# A nanobody against an actinomycete DUF3052 family protein

A tryptophan on a β-strand is the landmark of this site, lying between two valines and a leucine on one side and an aspartate-bearing loop on the other. It belongs to the target, a DUF3052 family protein from Actinomycetes, and the binder is a 123-residue nanobody. Every structure and outcome here reflects a computed view of the interface rather than a laboratory measurement.

Target sequence: MADVVVLWWREDDGDLFDALTDALTSLADEGVVWLLVPKSGRPGHVEPGDVTEVAPTAGLSQTSSISAAKDWSGIRLVTPKAARSKR

Starting nanobody: QVQLQESGGGLVQAGGSLRVSCAASGRTSDIDIMAWFRQAPGKEREFLAAMVGEELPVYGDSVRGRFTISRDYAKNSVDLQLDGLRPEDTAVYYCAATSGPRVVSLGNLEGYWGQGTQVTVSS

Here is the predicted structure of the unmutated complex.
């Protein structure tokens, strides 16, 4: 089981919920998903609200958003157990 | 095809620092992640840190604030600064890279691997 999964996702890549739940099958109970999406003005740009709406339905909480590359934002999504565990 | 070559390992006293470097050559334009792992004798390989894309550092829990990853994206090389070293940090440190699929599991990264560089921390 991995403690970090990285997922590149674009607006037209299908259902974000399915992509997130598939990523979770590889993830340890206290794991993190880093969701990489194209930035505003780039092909495949993903509205922040779409991620905010979908992530909780897949059982994930967004904790941060940061630049991953010139064309990509990285959104950190955690399981509830990962957010609760400190050790 | 991508080749990875680690360097910078050696013997260091507890509390000391080392910088290990990974140079990538070959078809490096396809690399999406470059990462550092380590493996001590009799232990499973352990994820330490990754540079995702060009500028996103991701760290494993065991290295909390002691190790720093950095990347020169123009050279496709990544470095891992190892600070506050302890005898239990003794291991072979491996560089890995993937030009992989949309989904990448960092704890079980599949892709290109270097041969490793030995880091030995004396008490």
């Amino acid at each position: 089981m991995a403690d970090v999964v990285v997922l590149w996702w674009r607006e037209d890549d299908g259902d974000l919920f399915d992509a997130l739940t598939d990523a979770l099958t590889s993830l340890a109970d206290e794991g993190v998903v880093w969701l990489l999406v194209p930035k505003s003005g780039r092909p495949g740009h993903v509205e922040p609200g779409d991620v905010t709406e979908v992530a909780p339905t897949a059982g994930l909480s967004q904790t941060s958003s940061i630049s991953a590359a010139k064309d990509w934002s990285g959104i950190r999504l955690v399981t509830p157990k990962a957010a609760r565990s400190k050790r | 095809q991508v080749q990875l070559q680690e360097s910078g390992g050696g013997l260091v006293q507890a509390g000391g620092s080392l910088r290990v470097s990974c140079a990538a050559s070959g078809r490096t334009s396809d690399i999406d992640i470059m990462a550092w792992f380590r493996q001590a004798p009799g232990k499973e390989r352990e994820f330490l840190a990754a540079m995702v894309g060009e500028e996103l550092p991701v760290y494993g829990d065991s290295v909390r604030g002691r190790f720093t990853i950095s990347r020169d994206y123009a050279k496709n090389s990544v470095d891992l600064q190892l600070d506050g070293l302890r005898p239990e940090d003794t291991a072979v440190y491996y560089c890995a890279a993937t030009s992989g699929p949309r989904v990448v599991s960092l704890g079980n990264l599949e892709g290109y691997w270097g041969q490793g560089t030995q880091v030995t921390v004396s008490s």

Numbering is sequential along each chain and follows no antibody scheme. All substitutions are in the binder, and each mutant is built on and compared with the baseline, the best design so far.

## The CDR2 contact surface

The first mutant, p.Leu56Phe, replaces a leucine resting against target Trp34, Ile66 and Ala68. The interaction with the target is predicted to suffer. Phenylalanine keeps these partners, but binder Glu54 and Glu55 lose hydrogen bonds, suggesting that the ring displaces the loop.

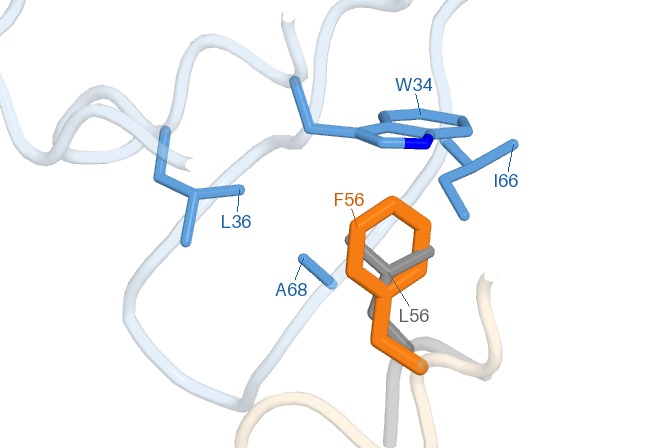
The p.Leu56Phe substitution beside target Trp34, Ile66 and Ala68, with the old side chain gray, the new one orange and target residues blue. Dashes in these pictures mark polar contacts in a single prediction; the text follows the consensus of the predictions, so the two can differ.

The next mutant combines p.Val52Ile, p.Glu55Gly and p.Gly107Asn. Val52 contacts target Val6 and Leu36, Glu55 hydrogen-bonds along target Ser67–Ala69, and Gly107 grazes target Ala2 and Val4. With these changes, the binder is expected to bind worse. Ile52 trades Leu36 for target Trp8 and Asn107 gains hydrogen bonds, but Gly55 loses nearly all contact and binder Arg102 loses its salt bridge. The losses plausibly outweigh the gains.

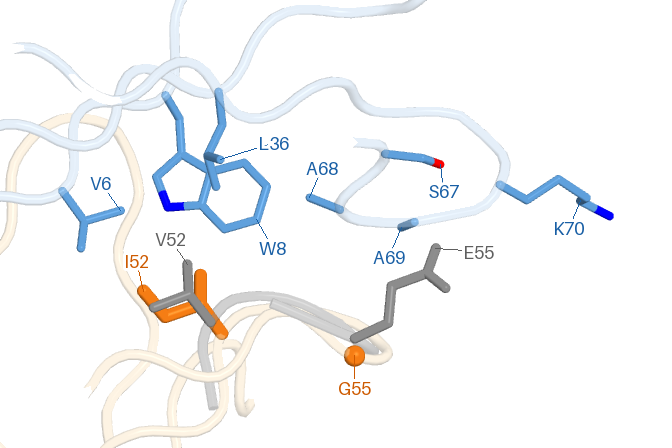
The p.Val52Ile and p.Glu55Gly substitutions near target Val6, Trp8, Leu36 and Ser67–Lys70.

## The central strand and its flanks

In CDR3, p.Val104Thr alters a valine that pairs backbones with target Val6 and leans on target Trp8. Predicted binding is improved, and this becomes the baseline. Threonine keeps the backbone bond but gives up the Trp8 contact, so the contacts do not explain the gain.

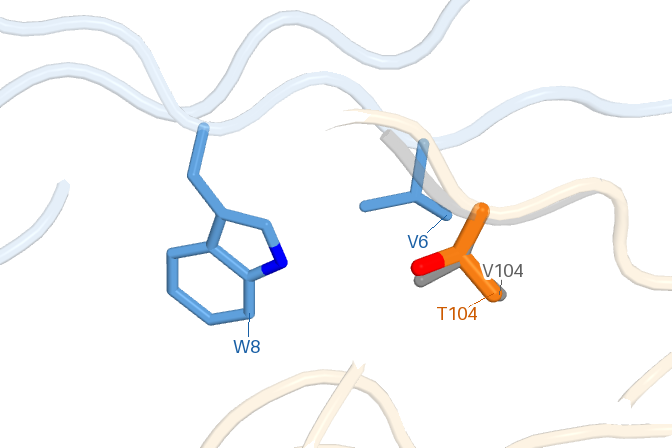
The p.Val104Thr substitution beside target Val6 and Trp8.

Another mutant carries p.Asp32Asn, p.Val52Tyr and p.Glu55Gln. Asp32 touches target Trp8, Val52 sits among target Val6, Trp8 and Leu36, and Glu55 bonds to target Ser67 and Ala68. The modelled interaction suffers greatly, and no reliable complex emerges. Crowding by tyrosine is a possible cause, though it is not tested alone.

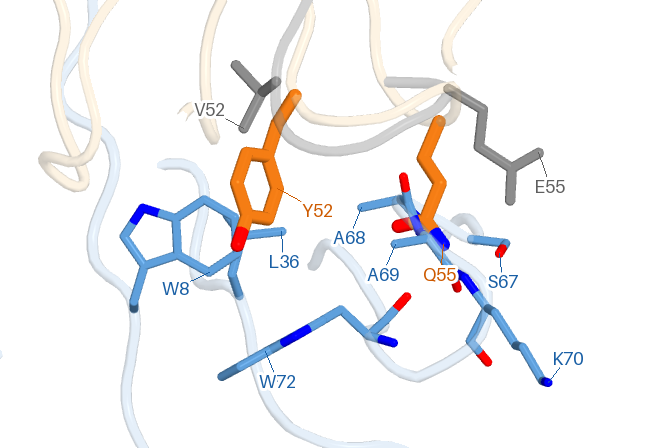
The p.Glu55Gln and p.Val52Tyr substitutions, superposed on the baseline pose, near target Trp8, Leu36 and Ser67–Lys70.

The p.Thr104Ala substitution trims a residue whose only steady contact is the backbone bond to target Val6. The binder is predicted to bind worse. The bond survives, so the loss may reflect the strand preference of β-branched residues, which alanine lacks.

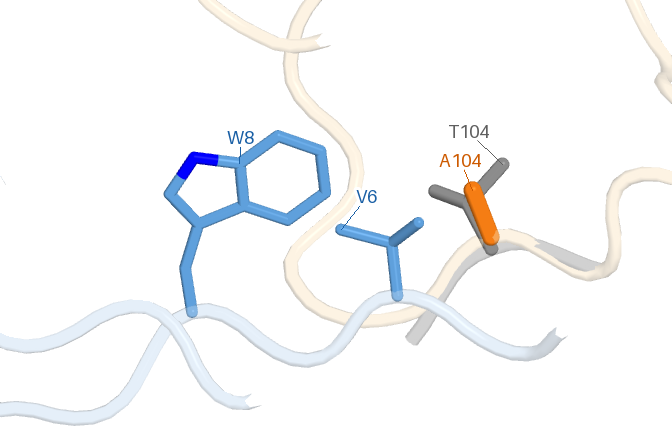
The p.Thr104Ala substitution beside target Val6 and Trp8.

Next come p.Glu54Tyr, p.Glu55Asn and p.Thr104Ser together. The glutamates line target Ser67–Lys70, while Thr104 pairs with target Val6. Computed binding is impaired. Tyr54 lies against Ala69 and Lys70, Asn55 keeps hydrogen bonds but loses its packing, and Ser104 retains the pairing. A shorter residue at 55 or lost branching at 104 could be responsible.

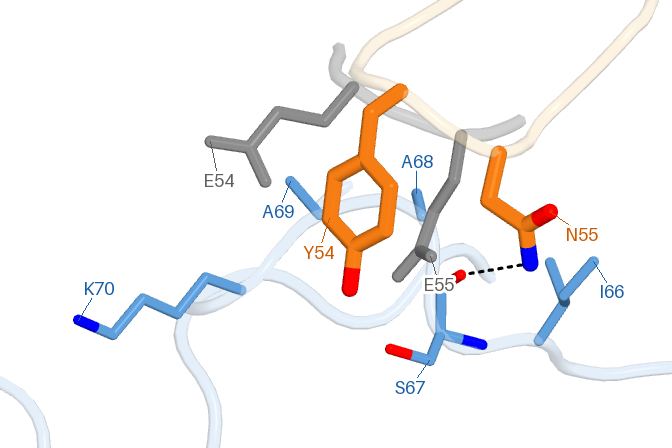
The p.Glu55Asn and p.Glu54Tyr substitutions along target Ile66–Lys70.

## The target's N-terminal end

The p.Gly107Gln substitution adds a side chain where glycine only brushes target Ala2 and Val4. The predicted interaction benefits, and the substitution joins the baseline. Glutamine lies against target Ala2 and Asp3 and hydrogen-bonds to the backbone of Asp3 and Val4, probably securing the end of the strand.

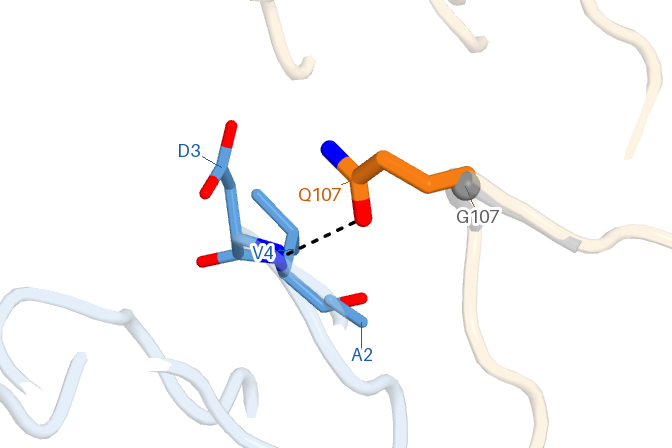
The p.Gly107Gln substitution beside target Ala2, Asp3 and Val4.

The adjacent Leu106, changed by p.Leu106Ile, pairs backbones with target Val4 and covers both Val4 and Val6. This mutant is expected to bind worse. Isoleucine keeps those contacts, but binder Gln107 loses its bond to Val4, perhaps because branching nearer the backbone shifts the loop.

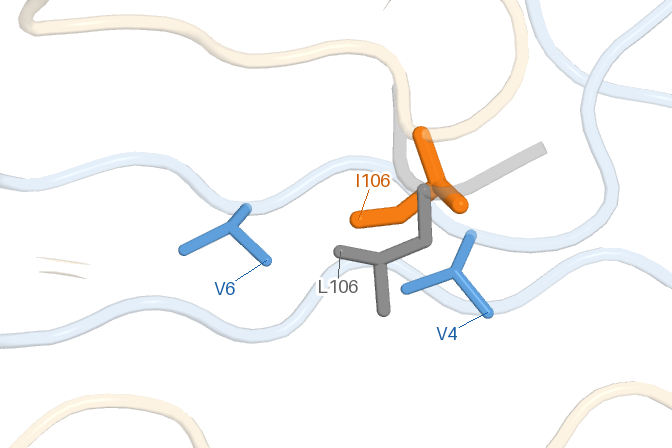
The p.Leu106Ile substitution against target Val4 and Val6.

With p.Leu106Tyr, an aromatic ring replaces the same leucine over the two target valines. Predicted binding is severely impaired. The binder has no dependable placement, suggesting that the ring is too large for this spot.

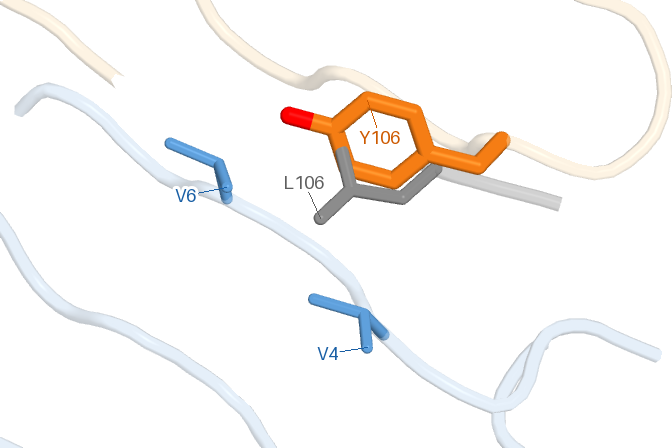
The p.Leu106Tyr substitution with target Val4 and Val6.

A further mutant joins p.Glu54Leu, p.Leu106Asp and p.Gln107Tyr. The original residues contact target Ala68 and Ala69, the two valines, and Ala2–Val4, respectively. The computed interaction suffers heavily, with no convincing binding mode. A carboxylate against the valines is a likely liability, although the other substitutions may contribute.

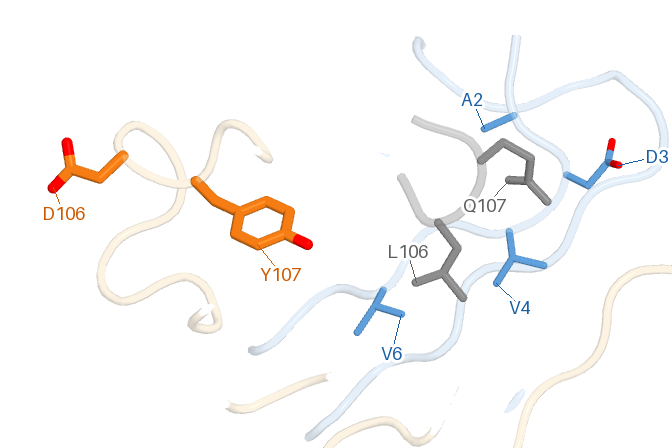
The p.Gln107Tyr and p.Leu106Asp substitutions, superposed on the baseline pose, near target Ala2–Val4 and Val6.

## Around the tryptophan and the alanine pair

The p.Arg102Tyr substitution removes an arginine that contacts target Leu7, pairs backbones with Trp8 and forms a salt bridge with Asp13. The binder is predicted to bind far worse. Tyrosine only skims target Val6–Trp8, and losing both the charge pair and the backbone bond probably explains the drop.

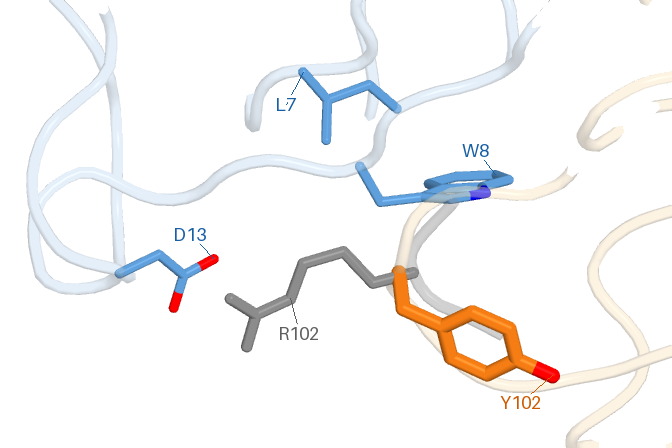
The p.Arg102Tyr substitution near target Leu7, Trp8 and Asp13.

In CDR2, p.Gly53Ala adds a methyl group where glycine scarcely reaches target Trp8 and Ala68. Modelled binding is essentially unchanged, and the baseline stands. Alanine settles against Ala68, but binder Asp32, Ile33 and Val52 each lose a contact, which may cancel the gain.

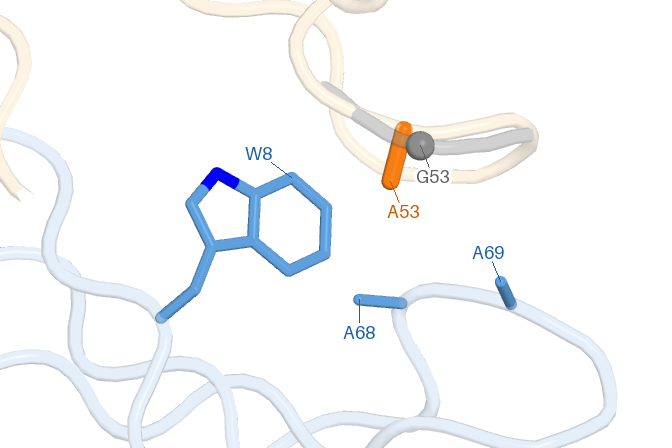
The p.Gly53Ala substitution near target Trp8, Ala68 and Ala69.

The next combination is p.Leu56Tyr, p.Arg102His and p.Asn108Gly. Leu56 rests on target Trp34, Ile66 and Ala68, Arg102 bridges to target Asp13, and Asn108 grazes target Met1. The interaction is predicted to suffer badly, and the complex cannot be placed with confidence. This agrees with the earlier aromatic replacements at 56 and 102, without singling out either.

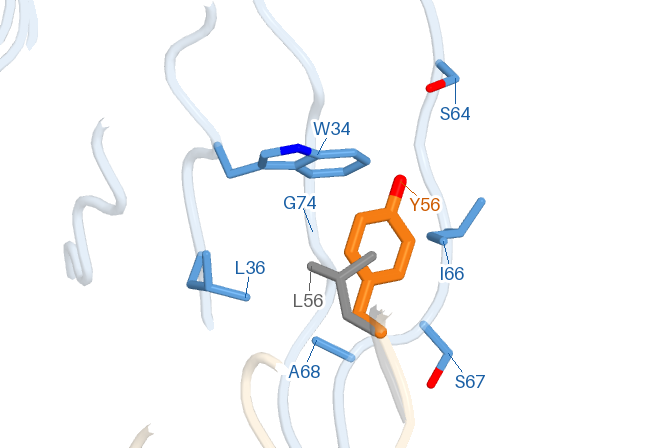
The p.Leu56Tyr substitution, superposed on the baseline pose, near target Trp34, Leu36 and Ile66–Ala68.

On its own, p.Glu55Gly removes a side chain that lies along target Ser67–Ala69 and hydrogen-bonds to Ser67. The binder is expected to bind much worse. Only the backbone bond to target Ala68 remains, implying that the side chain supplies important contacts or steadies the loop.

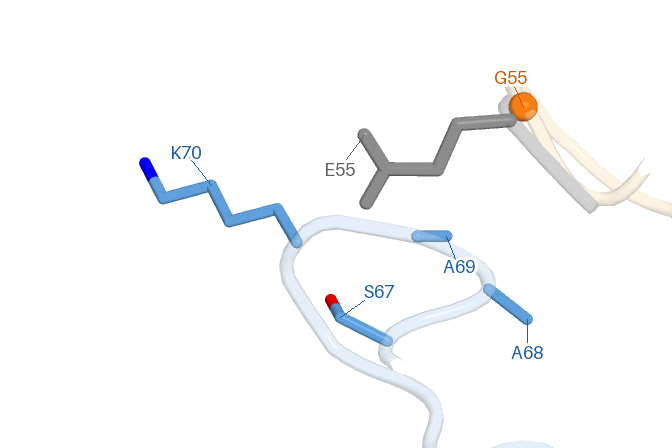
The p.Glu55Gly substitution along target Ser67–Lys70.

Another mutant brings together p.Asp32Asn, p.Glu55Arg and p.Val103Met. Asp32 touches target Trp8, Glu55 follows target Ser67–Ala69, and Val103 lightly contacts target Val5–Leu7. Predicted binding is improved, and all three enter the baseline. Asn32 keeps Trp8, Met103 reaches target Val5 and helical Ala23, and Arg55 bonds along Ser67–Ala69 despite the nearby positive charge of target Lys39. The longer side chains may cover more surface, but their shares cannot be separated.

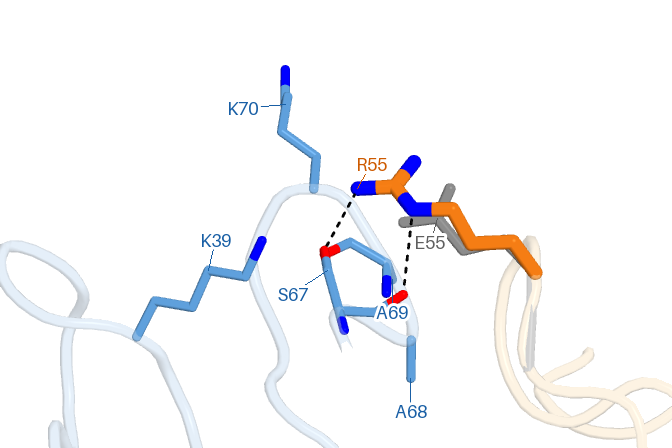
The p.Glu55Arg substitution near target Lys39 and Ser67–Lys70.

The substitutions p.Glu54Asn, p.Leu56Ile and p.Arg102Ile follow as one mutant. Glu54 meets target Ala68 and Ala69, Leu56 contacts target Trp34, Ile66 and Ala68, and Arg102 spans target Leu7–Trp9 and Asp13. The modelled interaction suffers. Ile56 keeps its partners, but Asn54 leaves Ala69, Ile102 retains only Trp8, and binder Arg55 loses two hydrogen bonds. Reduced reach in both loops is a plausible cause.

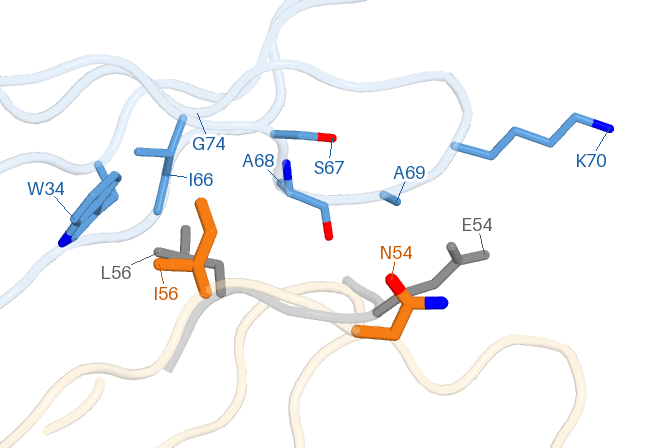
The p.Leu56Ile and p.Glu54Asn substitutions near target Trp34 and Ile66–Lys70.

A mutant with p.Val52Ile, p.Gly53Leu and p.Ser99Leu also alters both loops. Val52 touches target Val6, Trp8 and Leu36, Gly53 is just within reach of target Trp8 and Ala68, and Ser99 has no consistent partner. The binder is predicted to bind better, and all three are kept. Ile52 holds the same partners and Leu99 still has none, while Leu53 nestles among target Trp8, Ala68, Ala69 and Trp72. Filling this hydrophobic space is the likeliest explanation, though leucine is not tested alone.

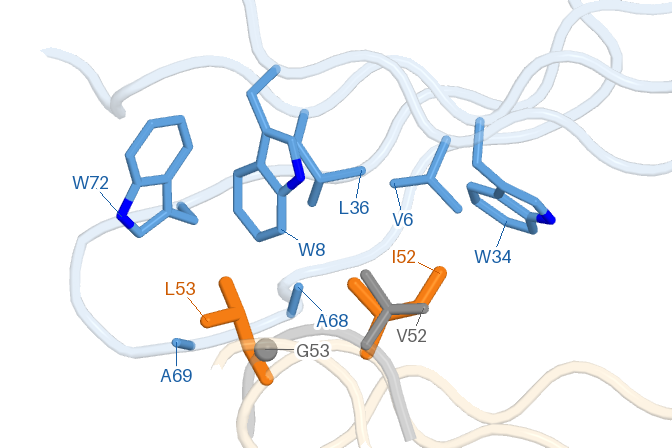
The p.Val52Ile and p.Gly53Leu substitutions among target Val6, Trp8, Leu36, Ala68, Ala69 and Trp72.

## The interface as a whole

The best design carries p.Asp32Asn, p.Val52Ile, p.Gly53Leu, p.Glu55Arg, p.Ser99Leu, p.Val103Met, p.Val104Thr and p.Gly107Gln. It is predicted to bind far better than the starting nanobody, with a confidently modelled interface.

Final nanobody: QVQLQESGGGLVQAGGSLRVSCAASGRTSDINIMAWFRQAPGKEREFLAAMILERLPVYGDSVRGRFTISRDYAKNSVDLQLDGLRPEDTAVYYCAATLGPRMTSLQNLEGYWGQGTQVTVSS

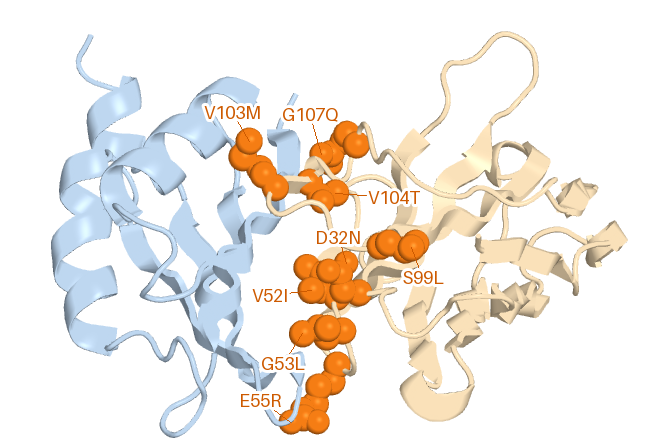
The final complex, with the target pale blue, the binder pale orange and side chains that differ from the start as orange spheres.

The predictions favor a binder that pairs backbones with target Val4, Val6 and Trp8 through CDR3, and with target Ala68 through CDR2. In CDR3, they prefer arginine at 102 near target Asp13, threonine at 104, leucine at 106 over the target valines, and glutamine at 107. In CDR2, they prefer leucine at 56 against target Trp34 and a long polar side chain, glutamate or arginine, at 55. Aliphatic bulk at 52 and 53 and methionine at 103 also appear suitable, although that support comes from combined substitutions.

The predictions argue against aromatic rings at 56, 102 and 106, glycine at 55, alanine at 104 and even isoleucine at 106. Tyrosine at 52 and aspartate at 106 are also suspect, but neither is tested alone.